# Substitutions in a nanobody against an SseB N-terminal domain protein

The target is an SseB protein N-terminal domain-containing protein from Saccharopolyspora.

Target sequence: MSVGEPDLTALARAVSAGERPIKAFYAAFAKAVVYARRPERPGVFVTDTEGQGRWTVAFTSLDRLAAYAGECDYISMPGSIFLELVPPGVGVMVDPDDDHRLPLVARVDDFFALEREWKRTAPARQAAARKAVR

Starting nanobody, numbered sequentially along the chain: QVQLVESGGGLVQAGGSLRLSCAASGRTFFLFVMGWFRQAPGKERDIVAAIILIGDSTYYADSVKGRFTISRDNAKNTVYLQMNSLKPEDTAVYYCNALHFDTDDFRFSFSWGQGTQVTVSS

Structure prediction before any mutation:
Amino acid sequence: MSVGEPDLTALARAVSAGERPIKAFYAAFAKAVVYARRPERPGVFVTDTEGQGRWTVAFTSLDRLAAYAGECDYISMPGSIFLELVPPGVGVMVDPDDDHRLPLVARVDDFFALEREWKRTAPARQAAARKAVR
Amino acid sequence: QVQLVESGGGLVQAGGSLRLSCAASGRTFFLFVMGWFRQAPGKERDIVAAIILIGDSTYYADSVKGRFTISRDNAKNTVYLQMNSLKPEDTAVYYCNALHFDTDDFRFSFSWGQGTQVTVSS
């Protein structure tokens, strides 16, 4: 039943199709239980990919986690709590092996922090930006 | 890749109004923040306003609070900057920007428009 049922996968597809705003997914994600691999130390796994940024992954079901990472120890928590564990500048990919996959920014607390990230990833036009801000 | 196209700049008398538009286009991207910066002659580029799309929050520089309003038309991936009670010190090139994710490139990016000139005459 589509009416009245928050289905994260259906909502993710609708957001990707431009039919729903991304804030609707954030609201539903915050309340949902999400799964991730259990790290040795408290926190989340972060993968640093050259040219594609730093990432962590979250899953809407244990089956999706298992398909991605194999049988593994896991952590689970409300999505809102998961986002608080994500370090600054690290993106979240939800259900990375599914066609409904969605990238999230965990925190947008300081717009200047976003500009600093832009400076690090901008190609050859750094000279003008570097004098302007920090 | 995301392309940002600004419009609405021009010459206006002090006390007047202008509305800037910035349309984001592209096929495989998600938008998280859109905003406006400006660079006045001889000055550093400064933030003017931003809208955080993962919620409904907005940000305004102190110098424009109460005079400028940022808004969004989600159906068009377009943000607007309504600029009222314009002053000569608002004269600058205004740049639209966005924090987005490109699914084809699999990365977060912070993109800029080409800028639109706003000139406020006494």

All structures and binding effects described here are computed predictions, not measurements.

## Trial 1: F30I

The starting design is the first reference. Its F30, in CDR1, touches target V15, S16, L102 and P103. Compared with this reference, F30I produces tighter predicted binding and becomes the new reference.

I30 keeps P103, leaves the others and reaches I22 on a target helix. A compact, branched side chain may fit this nonpolar spot better than a flat ring.

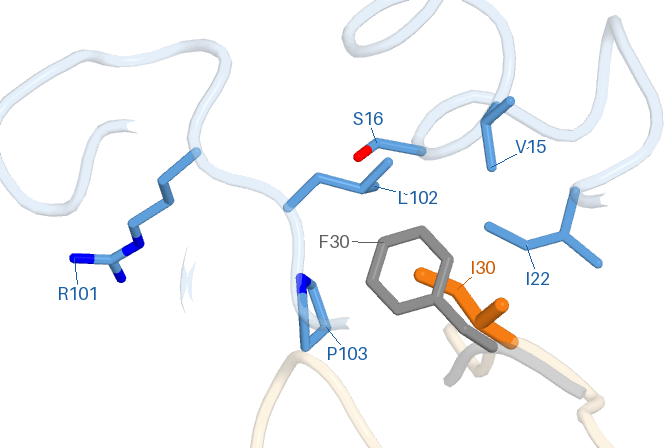
F30I is shown with target V15, S16, I22, L102 and P103, with the old side chain gray, the new one orange and target residues blue. Here and below, any dashes link polar atoms that lie close in one sampled model; a bond that most other predictions lack is treated as absent in the text.

## Trial 2: A50F

Binder A50, in CDR2, has no consistent contact with the target in the reference. Predicted engagement of the target wanes with A50F, so alanine stays.

F50 reaches target F111 and F112, but binder L99 loses target L114. The added ring may gain its contacts at the expense of neighboring packing.

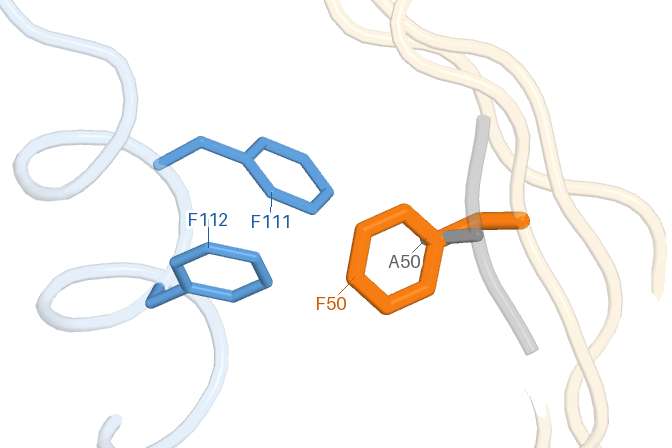
A50F is shown with target F111 and F112.

## Trial 3: F101Y

Binder F101 rests against target W55 and P103, both in strands. This CDR3 substitution, F101Y, greatly weakens predicted binding and is dropped.

The variant cannot be placed reliably on the target, so there are no new contacts to interpret. Tyrosine adds only a hydroxyl, which could be costly if it is buried without a hydrogen-bond partner.

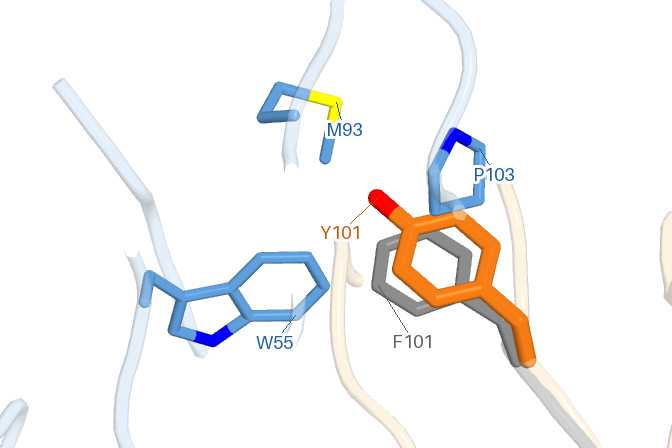
F101Y is shown with target W55, M93 and P103.

## Trial 4: V33W and F101W

In the reference, binder V33 in CDR1 makes no lasting target contact, while F101 touches target W55 and P103. Together, V33W and F101W produce tighter predicted binding, and both enter the reference.

W33 meets target F111, and W101 keeps P103 while trading W55 for M93. The whole pose shifts: binder I30 moves from target P103 to V15, F32 moves from L104 to P103, I52 gains A106, and I47 loses F111. The larger rings may favor a better seating, but neither substitution can be credited alone.

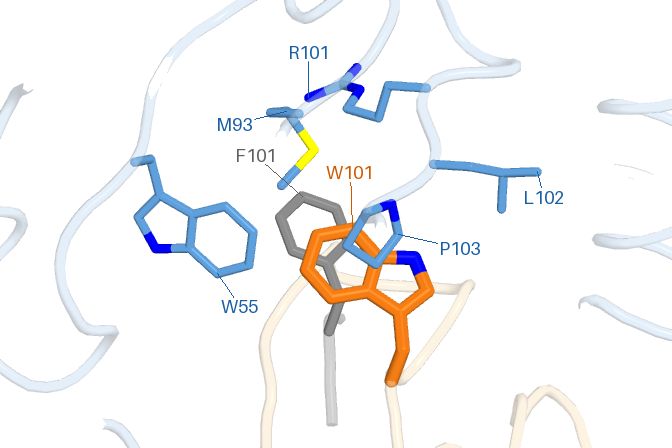
F101W is shown with target W55, M93, R101, L102 and P103.

## Trial 5: W101Y

Binder W101 now lies against target M93 and P103. With W101Y, predicted engagement declines, and tryptophan is retained.

Y101 holds only P103, and binder F108 loses target L114. Tyrosine has now fallen short of both phenylalanine and tryptophan, so ring size alone is an unlikely explanation. This nonpolar site probably accommodates a hydroxyl poorly.

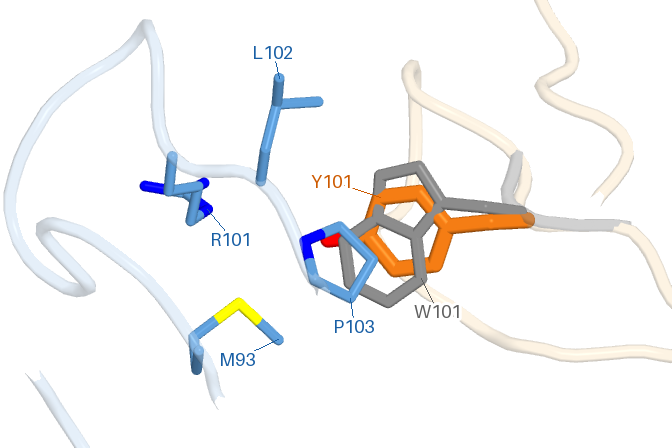
W101Y is shown with target M93, R101, L102 and P103.

## Trial 6: I54V

Binder I54 nestles among target I22, Y26, L104 and A106. Shortening this CDR2 residue with I54V leaves predicted binding about as it is, and the reference keeps isoleucine.

V54 gives up L104 but retains the rest. Valine is also branched and hydrophobic, and apparently covers the part of the patch that matters.

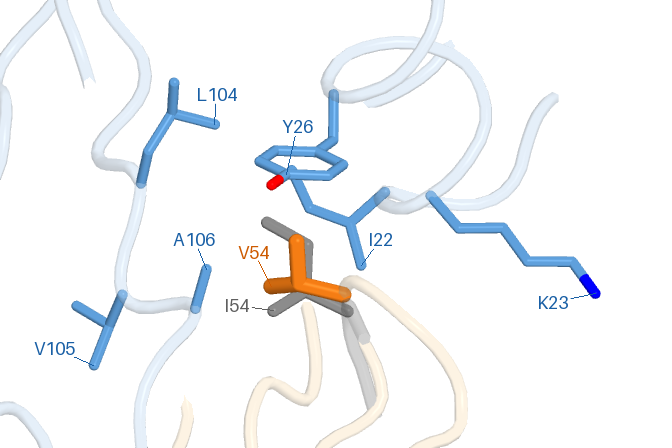
I54V is shown with target I22, Y26, L104 and A106.

## Trial 7: D56E

Binder D56, in CDR2, forms a salt bridge with K23 on a target helix. Relative to the reference, D56E gives looser predicted binding and is not kept.

E56 makes the same salt bridge, so the contacts do not explain the loss. One possibility is that the longer, more flexible glutamate costs more to hold in place.

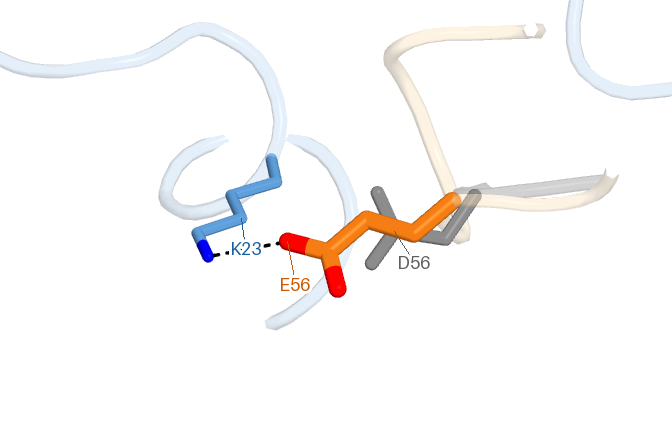
D56E is shown with target K23.

## Trial 8: G55N

Binder G55, in CDR2, has no side chain and no persistent target contact. Predicted engagement intensifies with G55N, which joins the reference.

N55 leans against target Y26 and hydrogen-bonds to the backbone of target A106, while binder I52 gains target R107. Asparagine tolerates many of the backbone shapes that glycine adopts, so it may add these contacts without straining the loop.

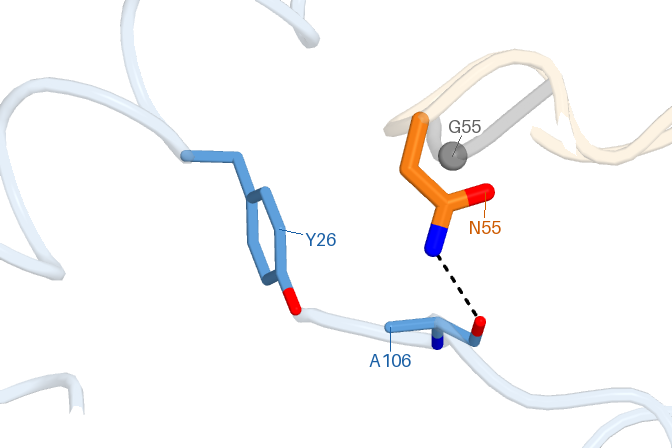
G55N is shown with target Y26 and A106.

## Trial 9: F32H

Binder F32 touches target I22 and P103. The CDR1 substitution F32H leaves predicted binding essentially unchanged, so phenylalanine remains.

H32 keeps P103 and loses I22. A smaller, more polar ring seems sufficient, perhaps because binder I54 also covers target I22.

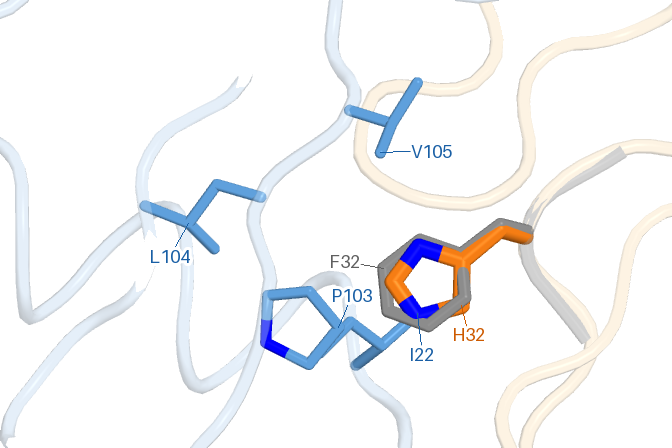
F32H is shown with target I22, P103, L104 and V105.

## Trial 10: I52W

Binder I52, in CDR2, contacts target A106, R107 and V108, where a loop runs into a helix. Against the reference, I52W produces much looser predicted binding and is set aside.

W52 keeps V108 and reaches F111, but leaves A106 and R107. Binder I54 gains target V105, while binder Y59 loses target V108 and binder S109 loses target W118. Tryptophan may be too bulky here, especially with binder W33 already against target F111.

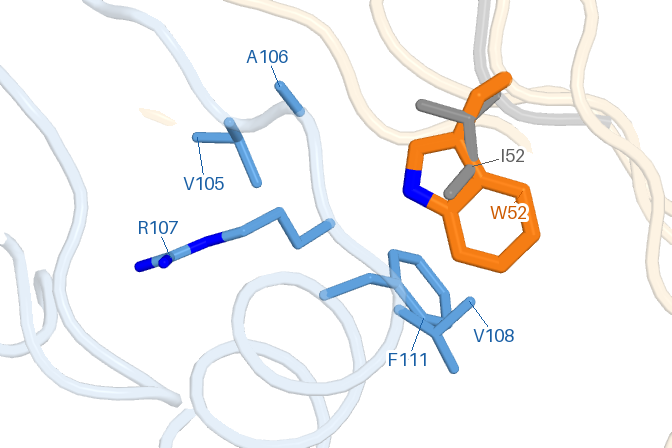
I52W is shown with target A106, R107, V108 and F111.

## Trial 11: W33V and I52F

Binder W33 touches target F111, and I52 touches target A106, R107 and V108. With W33V and I52F together, predicted engagement strengthens, and this variant becomes the reference.

V33, the starting residue, still reaches target F111. F52 keeps all of isoleucine's partners and adds F111. Binder I54 gains target V105, although N55 loses its hydrogen bond to target A106. Shrinking position 33 may make room for a ring at 52, but the separate effects are unknown.

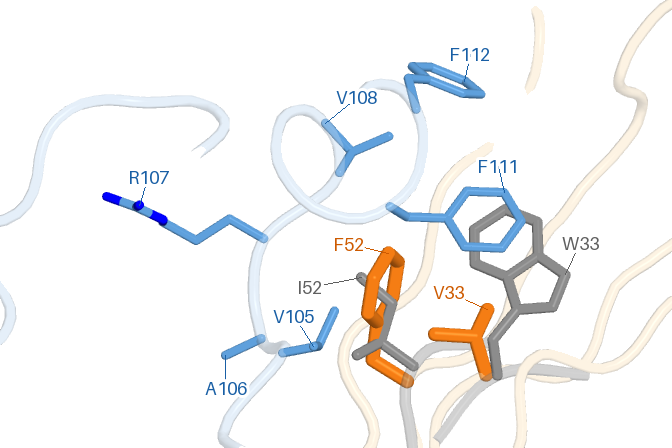
I52F and W33V are shown with target A106, R107, V108 and F111.

## Trial 12: F52N and F106G

Binder F52 spans target A106, R107, V108 and F111, while binder F106 in CDR3 lies against target loop residues D99 and R101. The paired substitutions F52N and F106G sharply weaken predicted binding, and neither is kept.

N52 finds no regular partner, and G106 only grazes target R101. Binder I54 also loses target L104, V105 and A106. Removing both rings probably strips away packing and unsettles CDR2, though the loss cannot be divided between them.

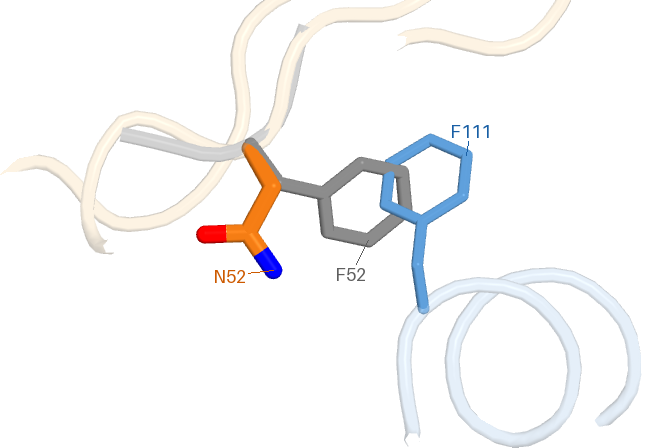
F52N is shown with target F111, with the old binder laid onto the new pose.

## Trial 13: I54V

In the current reference, binder I54 touches target I22, Y26, L104, V105 and A106. Here I54V produces roughly equivalent predicted binding, and isoleucine stays.

V54 releases L104 and V105 but holds I22, Y26 and A106. As in trial 6, the contacts that depend on isoleucine's extra carbon appear to contribute little.

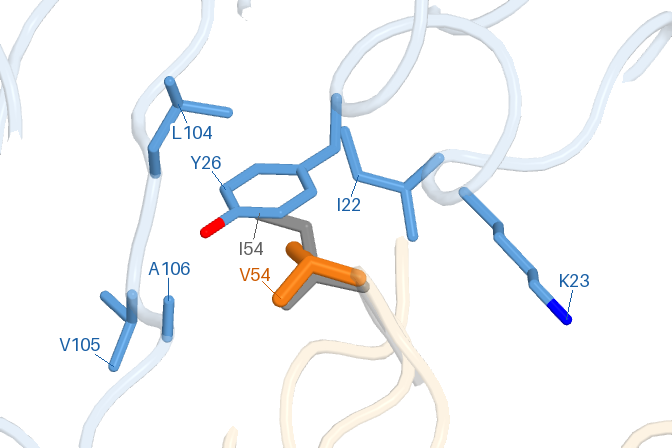
I54V is shown with target I22, Y26, L104, V105 and A106.

## Trial 14: F106R and R107T

In CDR3, binder F106 touches target D99 and R101, and binder R107 touches target Q52. Predicted engagement falls with F106R and R107T together, so the reference stands.

Binder T107 still meets target Q52. Binder R106 loses target D99 and sits against target R101, bringing positive charges close together. Repulsion is a plausible cause, but the threonine may also contribute.

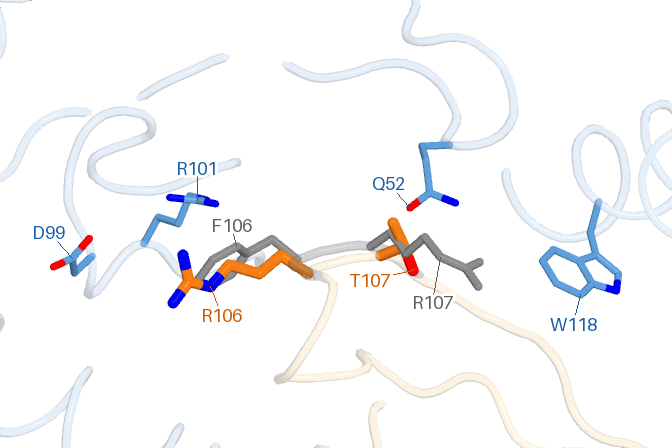
F106R and R107T are shown with target Q52, D99, R101 and W118.

## Trial 15: A50F

Binder A50 again has no stable contact with the target. In this background, the CDR2 substitution A50F leaves predicted binding about the same, and alanine is retained.

F50 touches target V108, F111 and F112, while binder framework residue F37 loses target F111. As in trial 2, a gain here comes with a loss elsewhere. This time they seem to balance, perhaps because the pose and neighboring residues have changed.

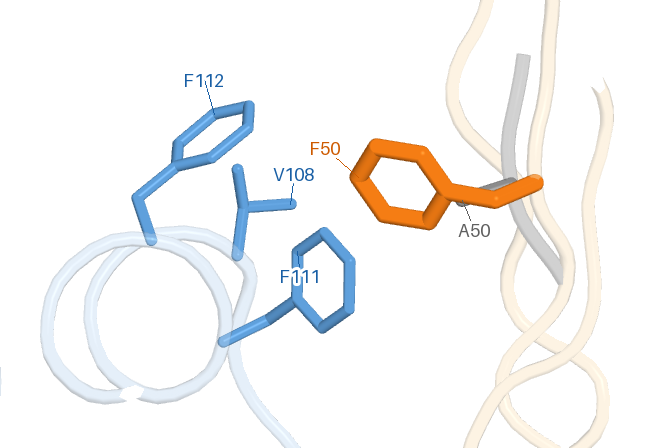
A50F is shown with target V108, F111 and F112.

## The resulting design

The best design overall comes from trial 11 and carries F30I, I52F, G55N and F101W, with position 33 back at valine. It is predicted to bind far better than the starting nanobody, and its interface is modelled with confidence.

Final sequence: QVQLVESGGGLVQAGGSLRLSCAASGRTFILFVMGWFRQAPGKERDIVAAIFLINDSTYYADSVKGRFTISRDNAKNTVYLQMNSLKPEDTAVYYCNALHWDTDDFRFSFSWGQGTQVTVSS

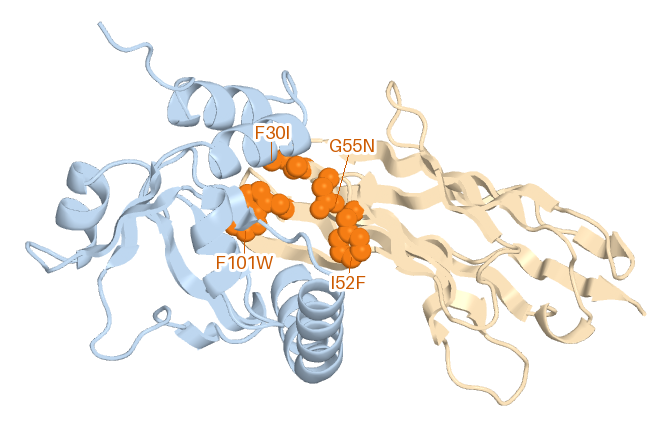
The final complex shows the target in pale blue and the binder in pale orange, with side chains that differ from the start as orange spheres.

## What this target wants from a binder

The predictions favor broad hydrophobic coverage of the target helix bearing V108, F111, F112, L114 and W118. Binder V33, F37, I47, F52, Y59, L99, F108 and F110 supply it, although most were never varied. At binder 52, the favored choice is phenylalanine, paired with valine at 33.

Near target V15, I22 and Y26, the predictions favor branched nonpolar side chains: isoleucine at binder 30, and isoleucine or valine at 54. Binder 32 accepts phenylalanine or histidine. Asparagine is preferred to glycine at binder 55, beside target Y26, and aspartate to glutamate at 56, opposite target K23.

Against target M93 and P103, the predictions favor a large aromatic without a hydroxyl at binder 101, with tryptophan in the best design. Phenylalanine at binder 106 is worth keeping beside target R101, though it was only replaced in paired trials.

The predictions argue against tyrosine at binder 101, tryptophan at 52 alongside W33, and removing the rings at 52 and 106 together. More tentatively, they disfavor positive charge next to target R101. Phenylalanine at binder 50 adds contacts but brings no predicted gain.